The target is a ferroxidase from Neoptera.

Target sequence: MKYRLELLRDQLFVASLSRKLSICTGPLYVPAEGIEPVVFEKICSETLESLFEYFEELIDQSPQLKGADITFSDGVLTVALGSNYGTYVINRQTPNKQIWLSSPISGPKRYDLELKNGGYWVYKHDGVSLHNLLQNEISKIVDNVDFKSCAHSVV

Starting antibody Fv, numbered sequentially along each chain: VH: EVQLQQSGAELVKPGSSVKISCKTSGDSLKFHEFNWVKQSHGKSLEWIGNIHSFLDEIRYNQKFKGKATLTVDKSSSTAYIQLNSLTSEDSAVYYCARVDYNFDERYYSAMGYWGQGTTLTVSS VL: DIVMTQSPASLSASVGDTVTITCRASEFIDDFLTWYQQKQGGSPQLLVYAADFLADAVPSRFSGSGSGTQFSLKINRLQPEDFGTYYCQHGYGGSSAFGGGTKLEIK

Structure prediction before any mutation:
């Protein structure tokens, strides 16, 4: 794993020593090393369970999603919206302390946990949260969508 | 199978405008991200921009802002590039490409499908 | 904008040789690096995605490597069909840019 820790964002390396691991090799980004595994697991589980429950509610209430199928097992949330809209996959990636999204509309995203405000999930490359991405995309399919009602949806 | 069909070659005069089309077919997927790429004779590929047919998001290479305008017709699954104020420097082959999202192991996307190219010649 | 610097610009090699092409990004792009192959008279075709995964039907003699800002494409045991032009491309943050290309010519 030595080179997987490849250097140098304002993040992870070297625990209180995280800084040194972030400097280990050239211009590398810093993984989310400062987050305890138990904190990641708790927030990730709450996030995925809340999204599962909310998508169930949307599917039940929305005629546009008739025939949609949703499954949640072993950290993988799959939301099949049919051939017209495709399938979302949202899953826990424990080794990276991330949530990974495959959007049928906008493609893949890899979210890091930001601990501010009780924790939320952000894609560092564009600064857009998981829930804001879902809000923008799903609201174009279904009326009256509010992903802010989900756990860990701040901002 | 997924196909991208571009409109035919264009021979135009300096100062004019041209609109090139790219129609995708071959699957049931309703929403696409189209990219446009310029290749002058004997030169490298230049990314012009992309447009998403569902999100209405458009991104341009700064070099092509003001030169190119990207649009999409959702009902026909056709993307367009309009090139304005043409000069001989705009003579090139123009490719459209569609993003493929089927790289599940890495959660990745790439330009997996390419049109045949449209040759634009700007001649006085 | 992120600039992709590709080297060498051209390369002569014989069938059976091993060659390496490099690509450098002006800013961090993680593993959002793609390689394309363009044969004479054809459109570009996807070769390597996510820096080091081969696209479907690409022979195992091709390999990609790198992350962050430094990337390589290696071609072992060159075959006649491998000659053409190779481009790296970033897709970081939803924008894109290509490297200048490497023309691989038969010696």
């Amino acid at each position: 794993m030595k080179y997987r820790l490849e250097l140098l964002r304002d993040q992870l390396f070297v625990a209180s020593l995280s800084r040194k691991l972030s400097i280990c090799t050239g211009p590398l980004y810093v993984p989310a090393e400062g987050i305890e595994p138990v904190v990641f697991e708790k927030i990730c589980s709450e996030t995925l369970e809340s999204l599962f429950e909310y998508f169930e509610e949307l599917i039940d209430q929305s005629p546009q999603l008739k025939g949609a199928d949703i499954t949640f097992s072993d950290g993988v949330l799959t939301v099949a919206l049919g051939s017209n809209y495709g399938t979302y996959v949202i899953n826990r990636q424990t080794p990276n302390k991330q949530i990974w999204l495959s959007s049928p509309i906008s493609g893949p995203k890899r979210y890091d946990l930001e601990l501010k405000n009780g924790g939320y999930w952000v894609y560092k490359h564009d600064g857009v949260s998981l829930h804001n991405l879902l809000q923008n995309e799903i609201s174009k399919i279904v009326d009256n969508v509010d992903f802010k009602s989900c756990a860990h949806s701040v901002v | 199978e997924v196909q991208l069909q571009q409109s035919g070659a264009e021979l135009v005069k300096p100062g004019s405008s041209v609109k090139i089309s790219c129609k995708t077919s071959g699957d049931s997927l309703k929403f696409h991200e189209f990219n446009w790429v310029k290749q002058s004779h004997g030169k490298s590929l230049e990314w012009i921009g992309n447009i998403h047919s569902f999100l209405d998001e458009i991104r341009y290479n700064q070099k092509f802002k003001g030169k190119a305008t990207l649009t999409v017709d959702k009902s026909s699954s056709t993307a367009y590039i309009q090139l304005n104020s043409l000069t001989s420097e705009d003579s090139a082959v123009y490719y459209c490409a569609r993003v493929d999202y089927n790289f599940d192991e890495r959660y990745y996307s790439a330009m997996g499908y390419w049109g045949q190219g449209t040759t634009l010649t700007v001649s006085s | 904008d992120i600039v992709m610097t590709q080297s060498p610009a051209s390369l002569s090699a014989s069938v059976g040789d091993t060659v390496t092409i490099t690509c450098r990004a002006s800013e961090f792009i993680d593993d959002f690096l793609t390689w394309y192959q363009q044969k004479q008279g054809g459109s570009p075709q996807l070769l390597v995605y996510a820096a080091d995964f081969l696209a479907d039907a690409v022979p195992s003699r091709f390999s990609g490597s790198g992350s962050g800002t430094q990337f390589s494409l290696k071609i072992n045991r060159l075959q006649p069909e491998d000659f053409g032009t190779y481009y790296c491309q970033h897709g970081y943050g939803g924008s894109s840019a290509f490297g200048g290309g490497t023309k691989l010519e038969i010696k």

All the complexes described here are computer models, and every binding outcome is a prediction drawn from them, not a measurement.

## Trial 1: heavy-chain F31E

Heavy-chain F31E is predicted to diminish binding greatly. Phe31, in CDR-H1, rests against the target's Tyr85 and Ile105, whereas the glutamate variant cannot be placed with confidence. A charged carboxylate probably suits this nonpolar patch poorly. The starting sequence remains the working design.

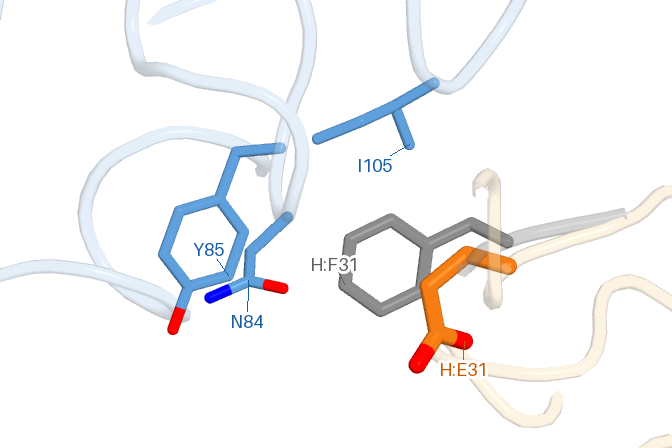
Heavy-chain F31E beside target Asn84, Tyr85 and Ile105, with the old side chain gray, the new one orange and the target's residues blue. In every panel, a dashed line is a polar contact in that particular model; some don't hold up in repeat predictions, and the text doesn't count them.

## Trial 2: heavy-chain F31H/E57N

With heavy-chain F31H/E57N, computed binding goes down. His31 only grazes target Asn84 and Tyr85 and leaves Ile105, while Asn57 loses the glutamate's faint contact with target Asn136. The binder shifts, bringing heavy-chain Phe103 against target Thr87. Poorer coverage of Ile105 may be the cost, though the replacements are not separated. Neither is kept.

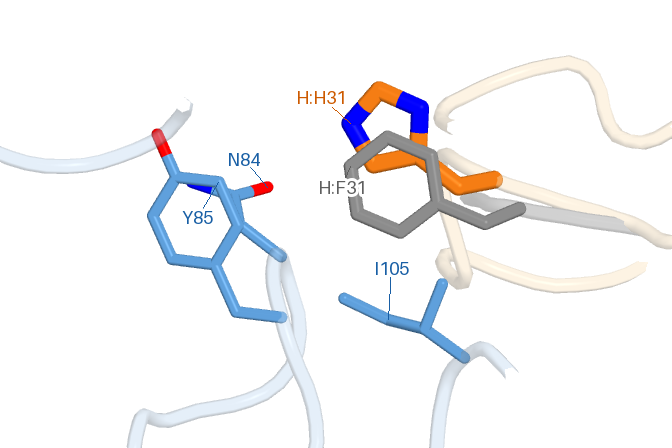
Heavy-chain F31H with target Asn84, Tyr85 and Ile105.

## Trial 3: heavy-chain R106Y, light-chain D30L

The calculation strongly disfavors heavy-chain R106Y with light-chain D30L. The backbone of Arg106 hydrogen-bonds to target Arg110, but Tyr106 finds no stable partner. Leu30 merely brushes target His125, as the aspartate brushes Arg110. The complex rearranges and heavy-chain Tyr107 loses target Trp100, Leu101 and Ser102, an indirect loss that may explain the result. Both replacements are dropped.

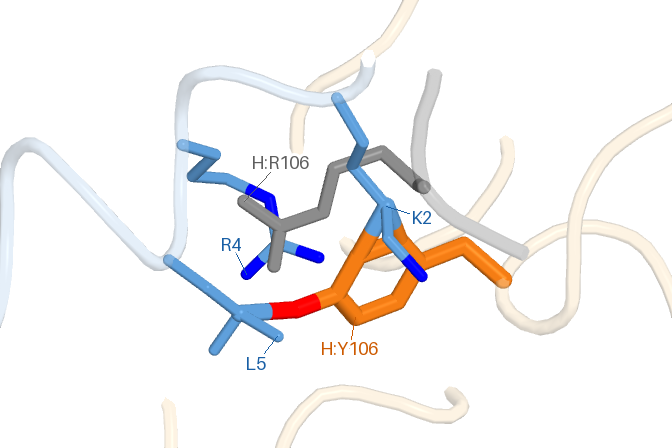
Heavy-chain R106Y shown with target Lys2, Arg4 and Leu5.

## Trial 4: heavy-chain L55N

Computed binding falls sharply with heavy-chain L55N, which is discarded. Leu55, in CDR-H2, lies against target Ile105; asparagine, similar in size but polar, only skims target Lys140. As the binder moves, heavy-chain Phe54 gains target Glu137 and heavy-chain Tyr107 loses target Leu101. Position 55 appears to need a hydrophobic partner for Ile105.

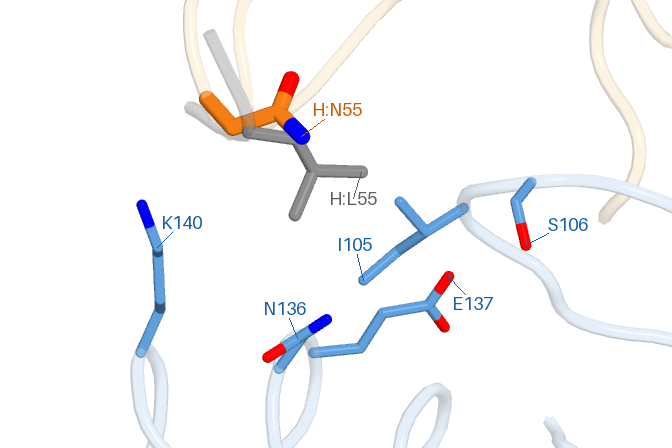
Heavy-chain L55N near target Ile105, Glu137 and Lys140.

## Trial 5: light-chain F28I/G91D

Light-chain F28I/G91D is predicted to boost binding greatly. Position 28 has no lasting target contact before or after. Gly91 in CDR-L3 also has none, but in the shifted complex Asp91 sits against target His125 and forms a backbone hydrogen bond to it. This new polar contact is the likelier cause, although neither replacement is tested alone. Both enter the working design.

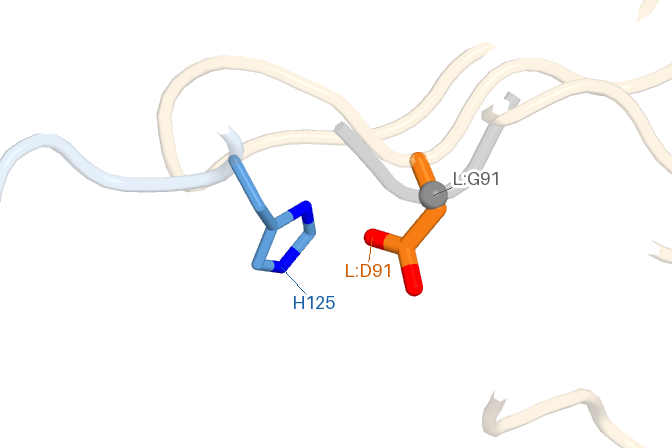
Light-chain G91D with target His125.

## Trial 6: heavy-chain Y101V, light-chain F32N

Heavy-chain Y101V with light-chain F32N is heavily disfavored by the calculation. Tyr101 spans target Ser106, Gly107 and Pro108, whereas the short valine scarcely reaches Gly107. Asn32 keeps contact with target His125 and adds a hydrogen bond, but gives up the phenylalanine's contact with Tyr123. The binder shifts, and heavy-chain Tyr107 loses its hydrogen bond to the target's Ser102 backbone. The new bond seems a poor trade for two aromatic surfaces, and the working design stands.

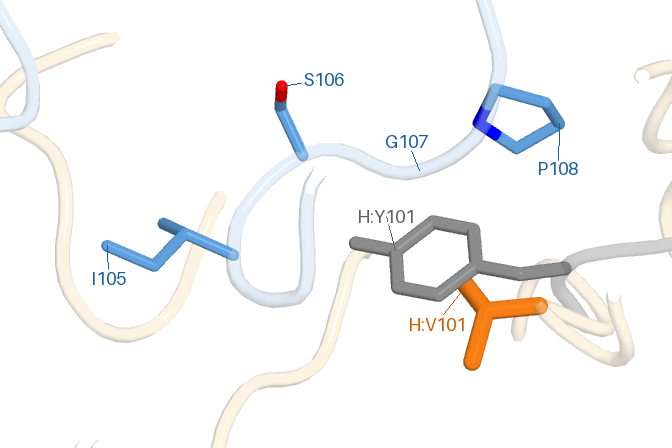
Heavy-chain Y101V along target Ile105, Ser106, Gly107 and Pro108.

## Trial 7: heavy-chain Y107F

Computed binding goes up with heavy-chain Y107F. Tyr107, in CDR-H3, nestles among target Trp100, Leu101, Ser102, Pro108 and Arg110 and hydrogen-bonds to the Ser102 backbone. Phenylalanine forgoes that bond, keeps the packing and adds Lys109. The ring is apparently what matters, and the hydroxyl may not repay the cost of removing it from water. Phe107 is carried forward.

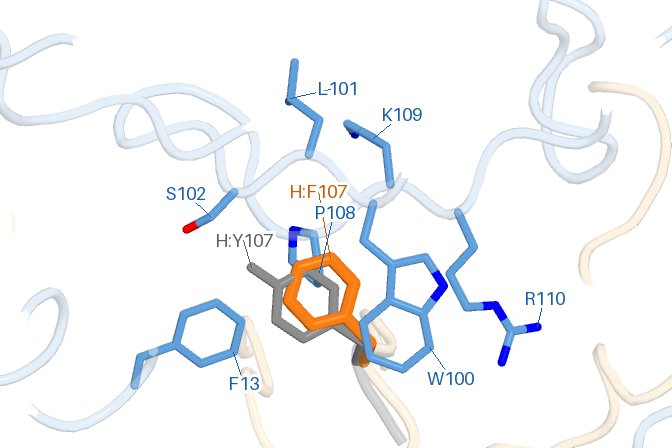
Heavy-chain Y107F among target Trp100, Leu101, Ser102, Pro108, Lys109 and Arg110.

## Trial 8: heavy-chain F107V

Heavy-chain F107V is predicted to diminish binding severely. Of the surface that phenylalanine covers, valine retains only a glancing contact with target Pro108. The binder moves, and heavy-chain Arg106 loses its backbone hydrogen bond to target Arg110. Hydrophobicity without enough bulk seems insufficient, so Phe107 stays.

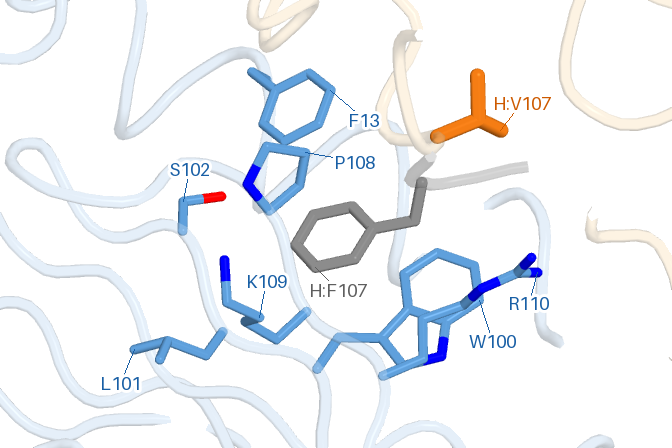
Heavy-chain F107V with target Trp100, Leu101, Pro108 and Arg110.

## Trial 9: heavy-chain H52W/S109V, light-chain D30E

The calculation disfavors heavy-chain H52W/S109V combined with light-chain D30E. His52 contacts target Ile105 and hydrogen-bonds to its backbone; the bulkier tryptophan only grazes Ser106. Val109 meets target Pro108 more fully than serine does. Glu30 preserves the aspartate's salt bridge with target Lys124 but approaches the like-charged Asp112. In the shifted complex, heavy-chain Glu57 gains a hydrogen bond to target Asn136 and heavy-chain Phe54 loses one to Lys140. Crowding or repulsion could be responsible, and none of the replacements is kept.

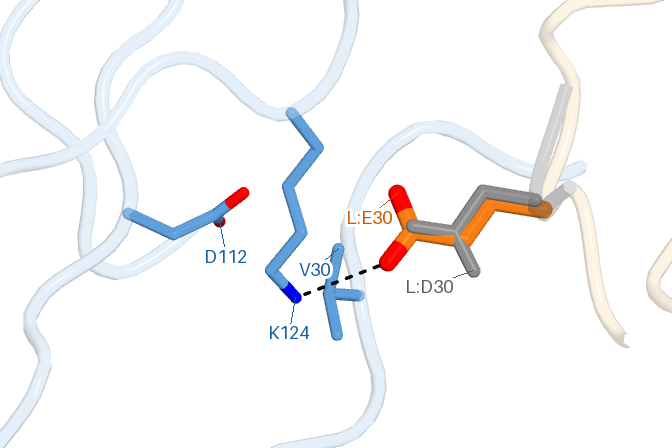
Light-chain D30E near target Val30, Asp112 and Lys124.

## Trial 10: heavy-chain N102Y/F103Y/R106S

Heavy-chain N102Y/F103Y/R106S is favored by the calculation and joins the working design. Position 102 still only brushes target Pro108. Tyr103 keeps Pro108 but loses the phenylalanine's contacts with target Ser102 and Gly107. Ser106 retains the backbone hydrogen bond to target Arg110, which evidently needs no arginine side chain. These contacts do not explain the gain, though removing a positive charge near Arg110 might help.

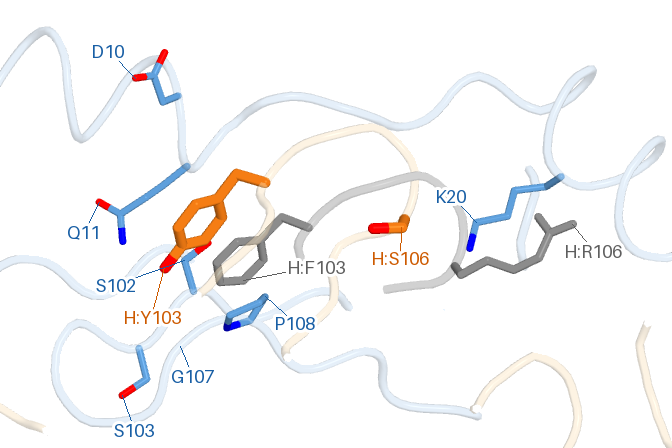
Heavy-chain F103Y/R106S with target Ser102, Ser103, Gly107 and Pro108.

## Trial 11: heavy-chain H52V

Heavy-chain H52V leaves computed binding essentially unchanged and is not adopted. Valine touches target Ile105 only lightly and lacks the histidine's hydrogen bond, and heavy-chain Lys30 loses its bond to the target's Asn84 backbone. Both bonds therefore look dispensable. If position 52 contributes to the decline in trial 9, the tryptophan's bulk is the more plausible reason.

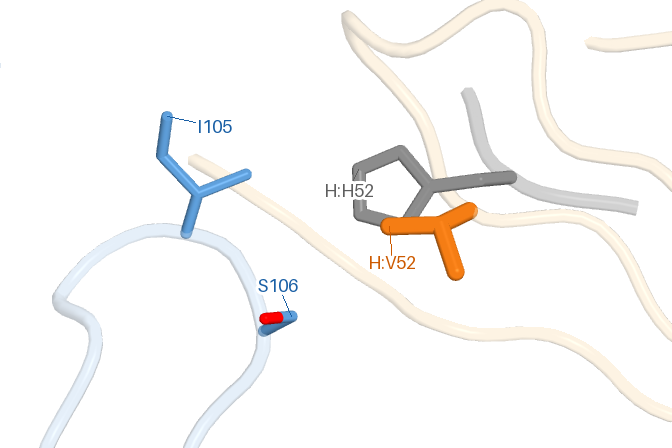
Heavy-chain H52V beside target Ile105 and Ser106.

## Trial 12: heavy-chain Y103H/F107I

Computed binding goes down with heavy-chain Y103H/F107I. His103 contacts target Pro108 as tyrosine does. Ile107 holds target Trp100, Pro108, Lys109 and Arg110 but misses Leu101 and Ser102. The binder shifts, breaking the heavy-chain links from Lys30, Arg59 and Ser106 to target Asn84, Asp126 and Arg110, respectively. A branched side chain probably fills the site less well than a flat ring. The pair is set aside.

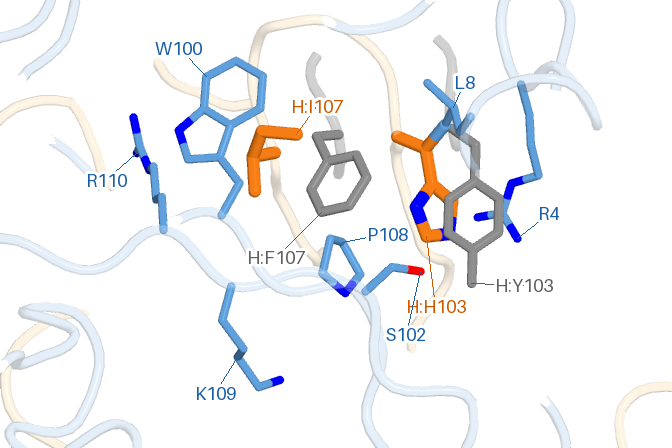
Heavy-chain Y103H/F107I with target Trp100, Ser102, Pro108, Lys109 and Arg110.

## Trial 13: heavy-chain S106E/F107E

Heavy-chain S106E/F107E is predicted to diminish binding markedly and is rejected. Glu106 exchanges the backbone hydrogen bond for a salt bridge with target Arg110, while Glu107 keeps only target Trp100 and Pro108. The displaced binder gains heavy-chain contacts from Lys30 to target Asn84 and from Glu57 to Asn136. These gains apparently cannot offset putting a charge where the ring belongs.

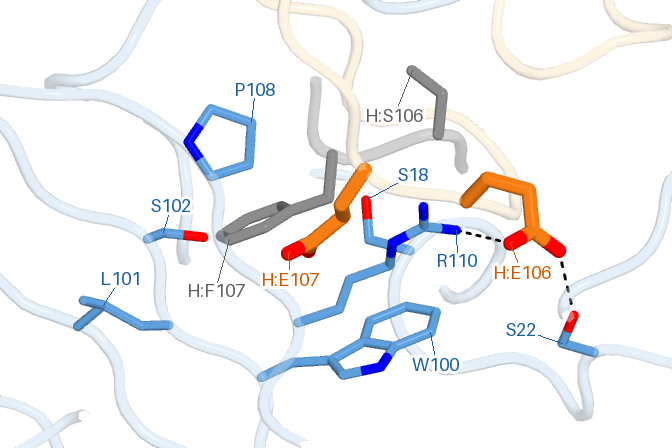
Heavy-chain S106E/F107E with target Trp100, Leu101, Pro108 and Arg110.

## Trial 14: heavy-chain F107G

The calculation strongly disfavors heavy-chain F107G. Glycine forfeits all of the ring's packing and makes only a backbone hydrogen bond to target Tyr123. The complex shifts, and heavy-chain Lys30, Phe54 and Arg59 lose polar links to target Asn84, Lys140 and Asp126, respectively. Such distant losses suggest that Phe107, which is retained, anchors the whole binder.

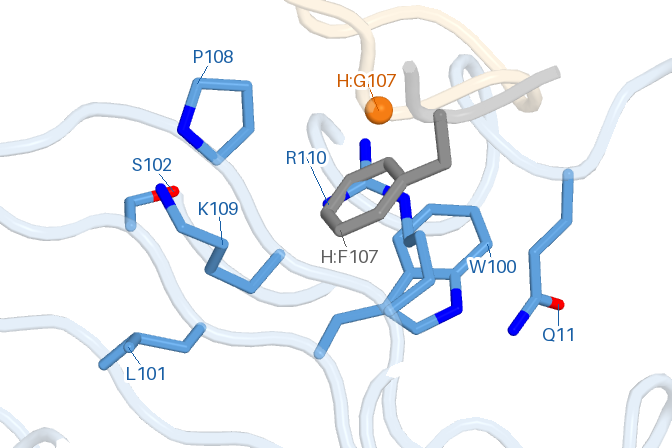
Heavy-chain F107G with target Trp100, Leu101, Ser102, Pro108 and Arg110.

## Trial 15: heavy-chain F31Y/D56Q

Heavy-chain F31Y/D56Q makes little difference to computed binding. Tyr31 preserves the phenylalanine's contact with target Ile105, unlike the histidine of trial 2. Gln56 gives up the aspartate's salt bridge with target Lys140, and heavy-chain Phe54 loses its backbone bond there, while heavy-chain Glu57 gains a hydrogen bond to target Asn136. The polar contacts on this side seem exchangeable. The working design is unchanged.

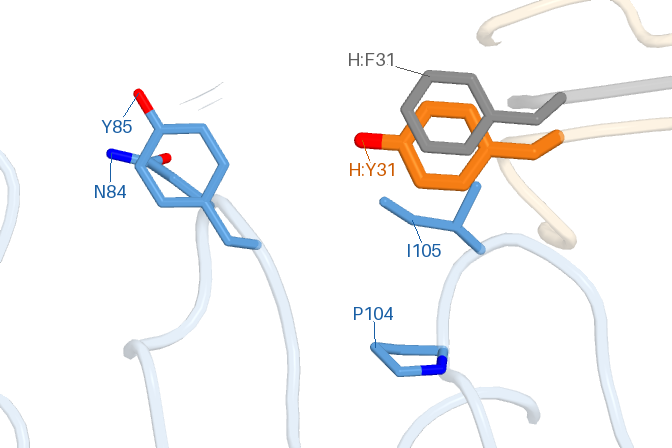
Heavy-chain F31Y beside target Asn84, Tyr85, Pro104 and Ile105.

## Trial 16: heavy-chain S28Y/Y102F

The calculation is indifferent to heavy-chain S28Y/Y102F, and neither replacement is kept. Tyr28 loses the serine's faint contact with target Tyr3, and Phe102 skims target Pro108 as tyrosine does. Heavy-chain Arg59 loses its salt bridge with target Asp126 at no evident cost. Both edited positions appear peripheral.

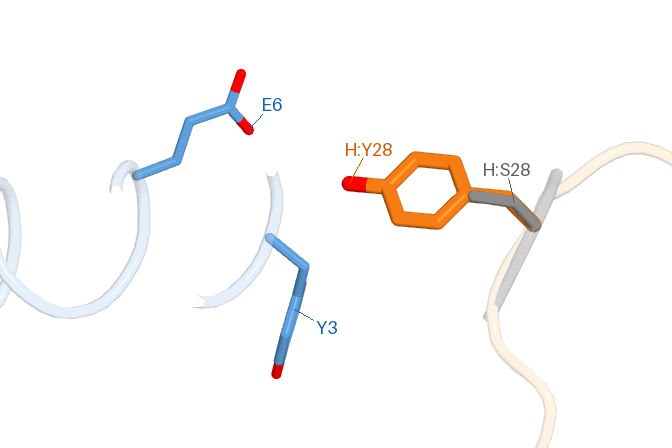
Heavy-chain S28Y near target Tyr3 and Glu6.

## What the predictions favor

The best design is the working design from trial 10, carrying heavy-chain N102Y/F103Y/R106S/Y107F and light-chain F28I/G91D. Its interface is modeled with confidence, and it is predicted to bind far better than the starting antibody.

Final sequence: VH: EVQLQQSGAELVKPGSSVKISCKTSGDSLKFHEFNWVKQSHGKSLEWIGNIHSFLDEIRYNQKFKGKATLTVDKSSSTAYIQLNSLTSEDSAVYYCARVDYYYDESFYSAMGYWGQGTTLTVSS VL: DIVMTQSPASLSASVGDTVTITCRASEIIDDFLTWYQQKQGGSPQLLVYAADFLADAVPSRFSGSGSGTQFSLKINRLQPEDFGTYYCQHDYGGSSAFGGGTKLEIK

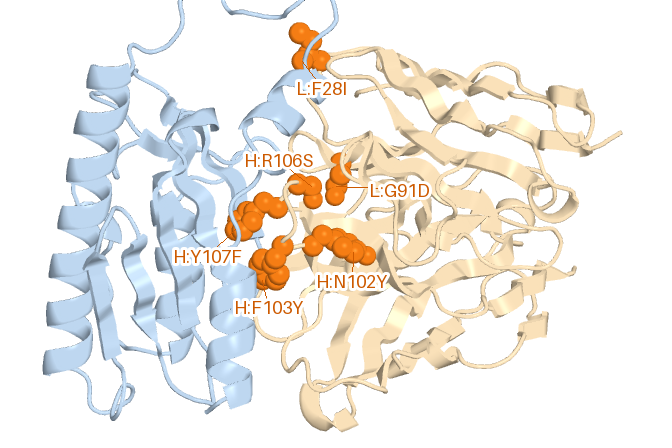
The final complex, with the target pale blue, the binder pale orange and the side chains that differ from the start as orange spheres.

The predictions favor an aromatic ring at heavy-chain 107, preferably phenylalanine, against target Trp100 to Ser102 and Pro108 to Arg110. Beside it, serine suffices at heavy-chain 106, and heavy-chain Tyr101 covers target Ser106 to Pro108. Target Ile105 calls for hydrophobic partners: leucine at heavy-chain 55 and phenylalanine or tyrosine at heavy-chain 31.

On the light chain, the favored arrangement places Asp91 and Phe32 against target His125, with Asp30 and Asp31 pairing with target Lys124 and Arg110, although none of these is tested alone.

The calculations argue against small, branched or charged residues at heavy-chain 107, a charge at heavy-chain 31, a polar residue at heavy-chain 55 and, less certainly, added bulk at heavy-chain 52 or 106. The salt bridges to target Asp126 and Lys140 appear expendable, and no trial that trades an aromatic ring for a polar contact improves predicted binding.